The target is a bacterial cupin domain-containing protein.

Target sequence: MKKNANLYDPSSASLSEEVTETLYVDEWVRIERIISTGQASPEGFWYDQKENEWVCVLEGQGAIQWEDGSTKVLDRGEWVLIPAHVRHRVLSTSATPPCIWLAFFWKC

Starting minibinder sequence: QTDLQFYASQARRLLQQYPHSISPELRAVIEQALAAPSRAAAYAPEAERYFRLLLESGPIDPFELEQFRLIFQQFLRLAAEEARRRRRLGLPLQ

Folding the sequences together gives this model.
């Protein structure tokens, strides 16, 4: 990569869909930046993944909902650890400013 | 973001997640379907065959592979629904 990467640079954002960029991946870990502009998980959709996930909101606001109905609203700088197989969905994301997520995934 | 767009985006993300583990045949079928949603249903039998082959003898955990297959099935279903809607309304097909 010839230029300095900047997690706060939203230039790849899309108004029509959430944009995911894989920043790094190997056998043990995956790192993604995700830019949402108001997108949320479809009704009835639940993530159920074998990886543990640590996810932080770098800009904007994102809300996560768990299967028991509980929610956590994450503002800038806030994070959550989601253990493997804990079902969750994105309840809402801010459009202005876009919600920038940084996520780390790893297997047990 | 429409549900169709969501499942298409999820399928693309999953292709990125398995850069070496998805067979070239399955990757090509999924990519062709994503590139032309209006014709995507035609790829369903071929995709199912390649998913089954990977499940039986591939390097991807069966739980993860099944999740990928289900995401792609939702994309195919929604793409067919959208194509029917566009034909009825006289809109360009995707």
């Amino acid at each position: 990569m010839k230029k300095n990467a900047n997690l706060y640079d939203p230039s790849s954002a899309s108004l029509s869909e959430e944009v995911t960029e894989t920043l790094y991946v190997d056998e043990w870990v995956r790192i993604e930046r995700i830019i949402s502009t108001g997108q949320a998980s479809p009704e009835g959709f639940w993530y159920d993944q074998k990886e543990n996930e640590w996810v932080c909101v770098l800009e904007g606001q994102g809300a996560i909902q768990w299967e028991d109905g509980s929610t956590k609203v994450l503002d800038r700088g806030e994070w959550v650890l989601i253990p493997a197989h804990v079902r969750h969905r994105v309840l809402s994301t801010s459009a202005t400013p876009p919600c920038i997520w940084l996520a780390f995934f790893w297997k047990c | 973001q429409t549900d169709l767009q969501f499942y298409a985006s999820q399928a693309r993300r999953l292709l990125q997640q398995y850069p070496h583990s998805i067979s070239p045949e399955l990757r090509a079928v999924i990519e062709q379907a994503l590139a032309a949603p209006s014709r995507a249903a035609a790829y369903a039998p071929e995709a199912e065959r390649y998913f089954r082959l990977l499940l039986e003898s591939g390097p991807i955990d069966p739980f993860e592979l099944e999740q990928f297959r289900l995401i792609f099935q939702q994309f195919l279903r929604l793409a067919a629904e959208e194509a029917r809607r566009r034909r009825r309304l006289g809109l360009p097909l995707q």

All structures and outcomes here are computed predictions, judged at the binding interface, and none is measured.

## Mutant Y7R

Tyr7, in the binder's first helix, rests against target Phe45. With Y7R, the design scores far below the starting sequence, which remains the parent sequence, the best so far and the basis for the next mutant. No reliable binding pose emerges. Phe45 probably suits an aromatic neighbour better than a flexible, charged one.

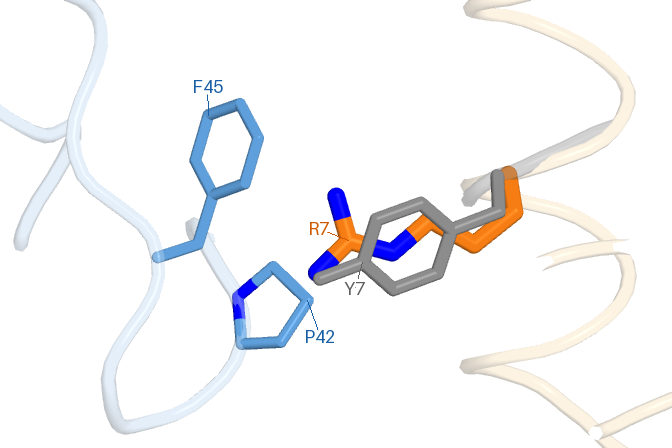
Y7R overlaid on the parent's pose near target Pro42 and Phe45, with the old side chain gray, the new one orange and target residues blue. Throughout, dashed lines are the polar contacts of just the one model drawn; a bond that most other predictions lack is treated as absent in the text.

## Mutant Q5A

Binder Gln5, also in helix 1, only grazes target Ser16 and Glu17. Q5A comes out ahead in the prediction and becomes the parent sequence. Alanine makes equally little contact, but elsewhere binder Gln1 gains a hydrogen bond to the target's Glu18 backbone, while Ser9 and Arg13 settle against target Glu17 and Glu32, respectively. Removing a long, underused side chain may let the helix seat better.

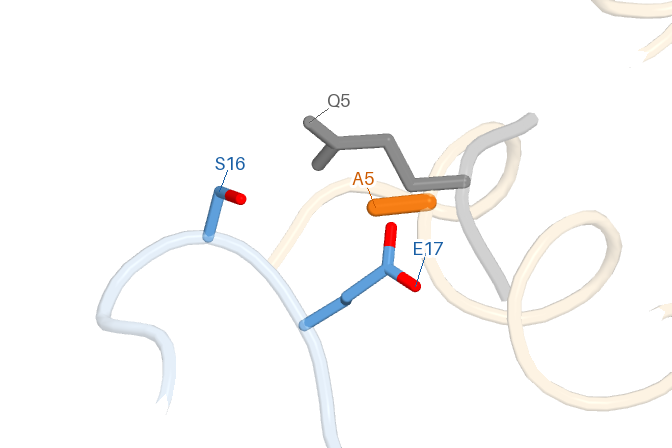
Q5A beside target Ser16 and Glu17.

## Mutant A5N

A5N replaces that alanine, still at the edge of target Ser16 and Glu17. The mutant is predicted to bind more tightly and is carried forward as the parent sequence. Asn5 lies against Ser16 and hydrogen-bonds to its backbone, although binder Gln1 loses its contacts with target Glu17, Glu18 and Gln39. One carbon shorter than glutamine, asparagine seems to put its amide at a better distance from this loop.

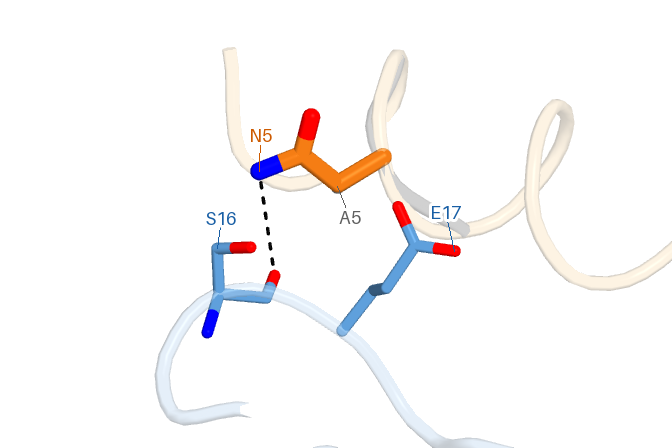
A5N beside target Ser16 and Glu17.

## Mutant E64R

In binder helix 4, Glu64 touches target Lys50 and forms a salt bridge with Lys107, while lying near the like-charged Glu51. The charge reversal E64R scores below the parent sequence and is dropped. Arg64 loses both lysine contacts and sits near target Arg30, apparently an unfavorable place for another positive charge.

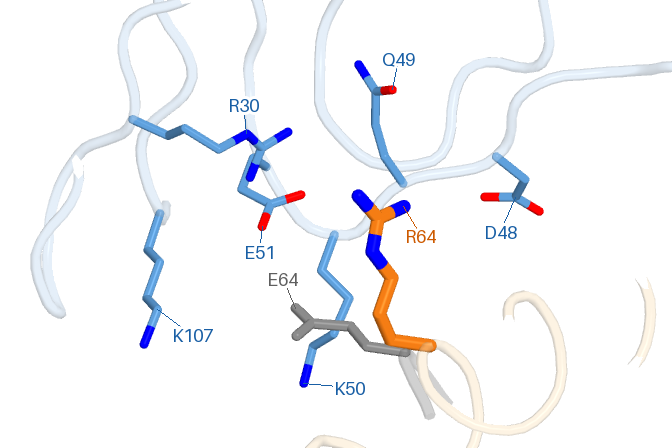
E64R among target Arg30, Lys50, Glu51 and Lys107.

## Mutant L53R

Leu53, in binder helix 3, has no consistent contact with the target. L53R scores about level with the parent sequence and is not kept. Arginine finds no lasting partner either, which probably explains why so different a side chain matters so little.

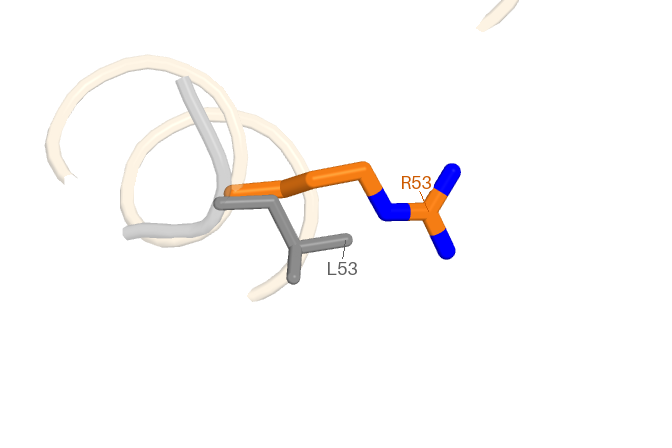
L53R, with no target residue near enough to draw.

## Mutant P19Q

Binder Pro19 lies in the loop after helix 1, against target Val25. P19Q leaves the prediction essentially unchanged, and proline stays. Glutamine touches Val25 too, suggesting that this contact does not require the proline ring.

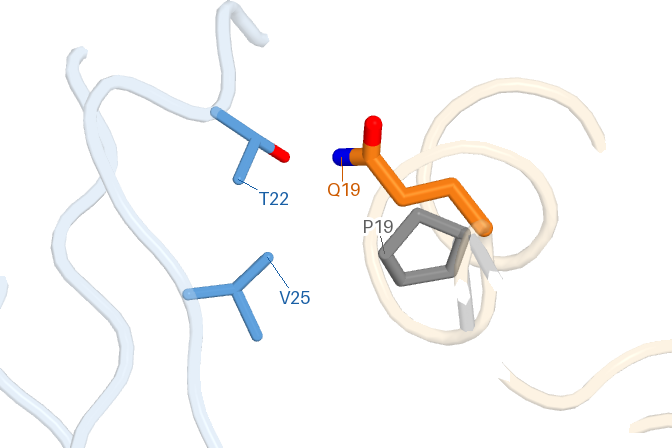
P19Q near target Thr22 and Val25.

## Mutant E64T

E64T puts a small neutral residue in place of the binder glutamate that contacts target Lys50 and Lys107. It comes out behind in the prediction, so Glu64 is retained. Thr64 has no salt bridge and only brushes Lys50. Binder Phe6 gains contact with target Ser41, but Gln16 and Pro19 lose their packing against target Thr22 and Val25. Since both neutral and positive replacements do worse, the salt bridge likely outweighs any repulsion from target Glu51.

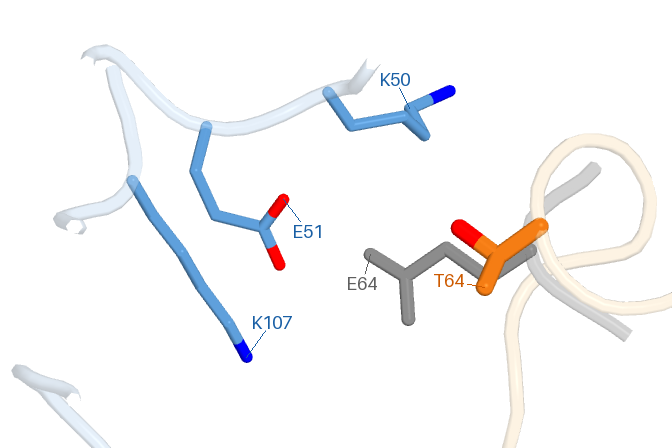
E64T near target Lys50, Glu51 and Lys107.

## Mutant F6L

Phe6, in binder helix 1, nestles against target Pro42 and Phe45. The substitution F6L keeps the position hydrophobic but removes the ring. Predicted binding is far weaker, and the mutant is discarded. It cannot be placed on the target with confidence, hinting that hydrophobicity alone is not enough here.

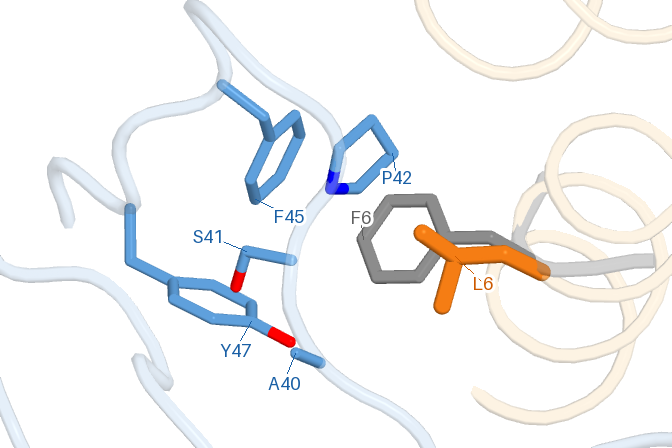
F6L overlaid on the parent's pose near target Pro42, Phe45 and Tyr47.

## Mutant F6I

F6I offers the same Pro42 and Phe45 patch of the target a side chain that branches closer to the backbone. This mutant scores far below the parent sequence, and Phe6 stays. Its pose is again uncertain. Both aliphatic replacements probably lack the broad, flat face that phenylalanine presents to the target's rings.

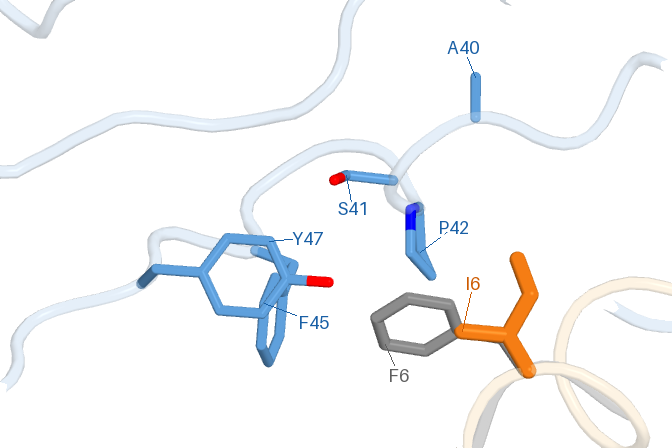
F6I overlaid on the parent's pose near target Pro42, Phe45 and Tyr47.

## Mutant Q10V

In the parent sequence, Gln10 of helix 1 hydrogen-bonds to target Tyr47. Q10V falls far behind in the prediction and is set aside. There is no dependable pose to inspect, but valine's side chain cannot make that bond, and its branching is less favorable in a helix. Either could contribute.

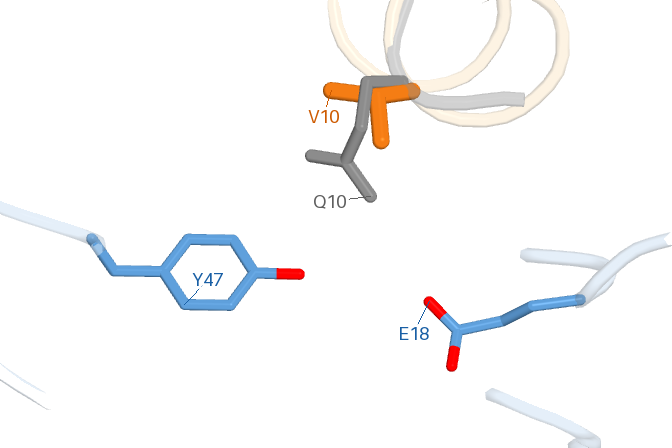
Q10V overlaid on the parent's pose near target Glu18 and Tyr47.

## Mutant D3F

Binder Asp3, near the start of helix 1, touches target Pro42. D3F is predicted to bind more weakly, so aspartate remains. Phenylalanine also touches Pro42, and the contacts do not explain the decline.

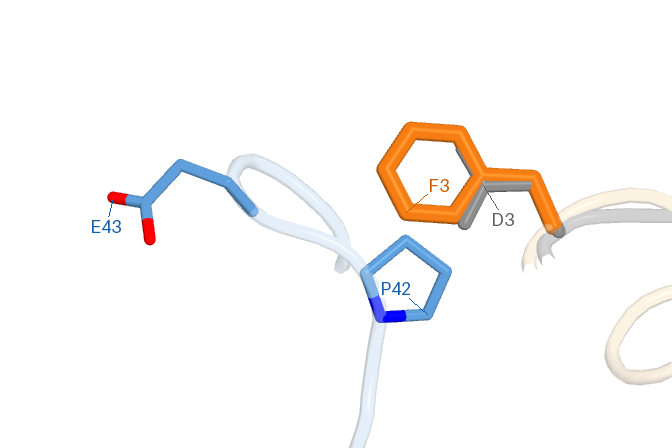
D3F beside target Pro42 and Glu43.

## Mutant D61W

From the binder loop before helix 4, Asp61 lies against target Lys50 and forms a salt bridge with it. D61W scores far below the parent sequence and is rejected. Tryptophan still touches Lys50 but cannot pair with its charge. Binder Phe6 and Tyr7 gain contacts with target Ser41 and Pro42, while Arg13 loses its packing against target Glu32 and Gln16 its hydrogen bonds to the target backbone at Thr20 and Thr22. The cost may combine a lost charge pair with disturbance along helix 1.

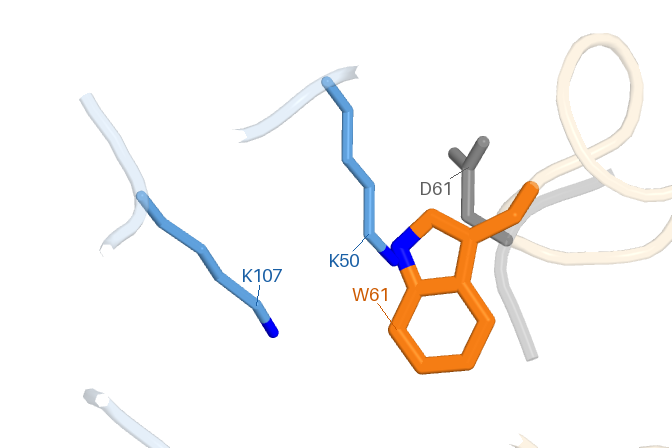
D61W near target Lys50 and Lys107.

## Mutant R12A

Arg12, in binder helix 1, forms a salt bridge with target Glu17. Trimming it with R12A gives much weaker predicted binding, and the parent sequence stands. Alanine has no stable target contact, and the binder shifts: Asn5, Ser9 and Arg13 lose their packing against target Ser16, Glu17 and Glu32, respectively. The salt bridge thus appears to help position the whole helix.

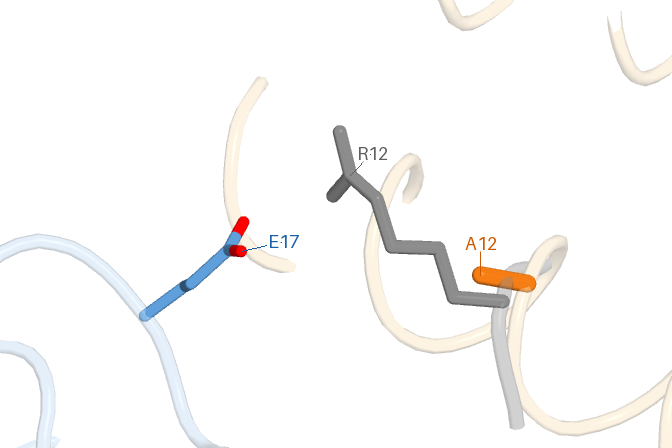
R12A beside target Glu17.

## Mutant R13M

The neighbouring binder residue, Arg13, lies against target Thr20 and Glu32 and forms a salt bridge with the latter, despite the nearby charge of target Arg30. R13M keeps a long side chain but makes it neutral. It comes out far behind in the prediction and is not adopted. No trustworthy pose results, suggesting that pairing with Glu32 matters more than relief from Arg30.

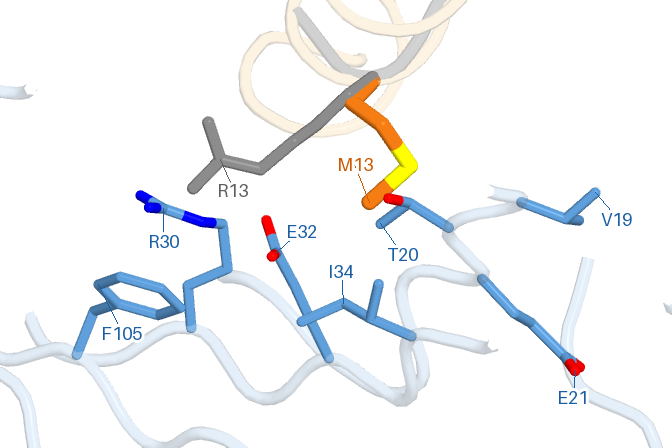
R13M overlaid on the parent's pose near target Thr20, Arg30 and Glu32.

## Mutant F63I

Phe63, in binder helix 4, sits against target Asp48, Lys50 and His85. F63I scores below the parent sequence, which is retained. Isoleucine makes no persistent target contact, and binder Asp61 loses its packing against Lys50. The shorter side chain probably cannot span the gap that the ring fills.

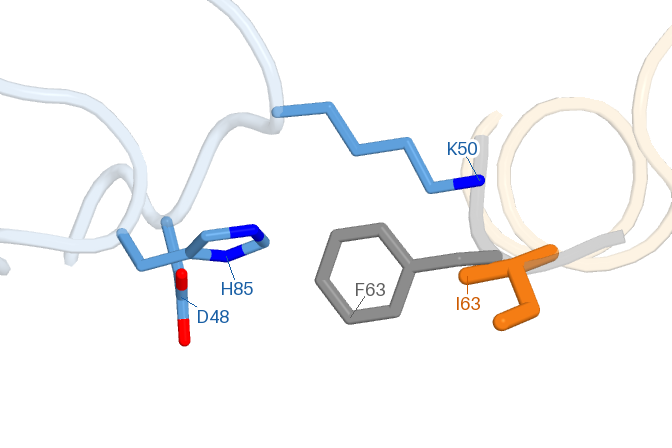
F63I near target Asp48, Lys50 and His85.

## Mutant Q16R

Gln16, late in binder helix 1, hydrogen-bonds to the backbone of target strand residues Thr20 and Thr22. It also rests against Thr22 and bonds to its side chain. Q16R is predicted to bind far more weakly and is dropped. Arginine merely skims Thr20, and binder Arg13, Pro19 and Asp61 lose packing against target Glu32, Val25 and Lys50. An amide both donates and accepts hydrogen bonds, which likely suits this strand better than a longer side chain that only donates.

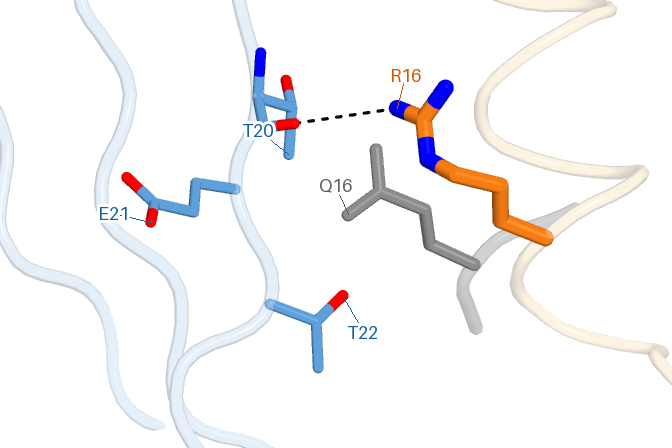
Q16R beside target Thr20, Glu21 and Thr22.

## Mutant F63N

F63N swaps the binder ring lying against target Asp48, Lys50 and His85 for a small polar amide. The prediction puts it behind the parent sequence, so Phe63 stays. Asn63 makes no steady contact, binder Asp61 loses its packing and salt bridge with Lys50, and binder Glu64 loses its bridge to target Lys107. Together with F63I, this suggests that the ring supplies reach and steadies its neighbours, even on a polar surface.

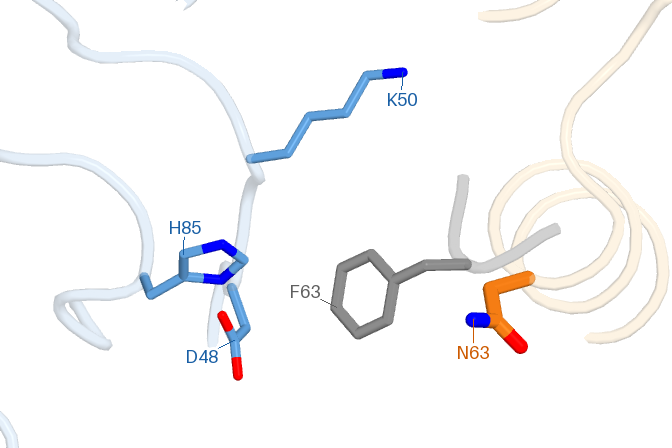
F63N near target Asp48, Lys50 and His85.

## What the target wants from a binder

The best design scores far above the start and differs from it only by Q5N, reached through Q5A and then A5N.

Final sequence: QTDLNFYASQARRLLQQYPHSISPELRAVIEQALAAPSRAAAYAPEAERYFRLLLESGPIDPFELEQFRLIFQQFLRLAAEEARRRRRLGLPLQ

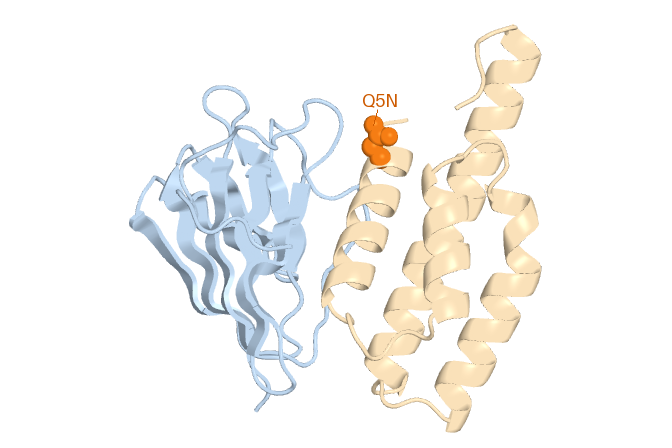
The final complex, with the target pale blue, the binder pale orange and the substituted side chain, Asn5, as orange spheres.

The predictions favor an interface carried mainly by binder helix 1. Aromatic rings at positions 6 and 7 cover the target's Pro42 and Phe45 patch, and arginines at 12 and 13 pair with target Glu17 and Glu32. Amides supply hydrogen bonds: asparagine at 5 to the target's Ser16 backbone, glutamine at 10 to Tyr47, and glutamine at 16 to Thr20 and Thr22. Around binder helix 4, the predictions favor acidic residues at 61 and 64, facing target Lys50 and Lys107, with phenylalanine at 63 between them.

Binder positions 19 and 53 tolerate the substitutions tried, without gain. The predictions argue against replacing the interface rings with nonaromatic side chains, neutralizing or reversing the salt-bridging charges, giving up the amides at 10 and 16, or putting phenylalanine at 3.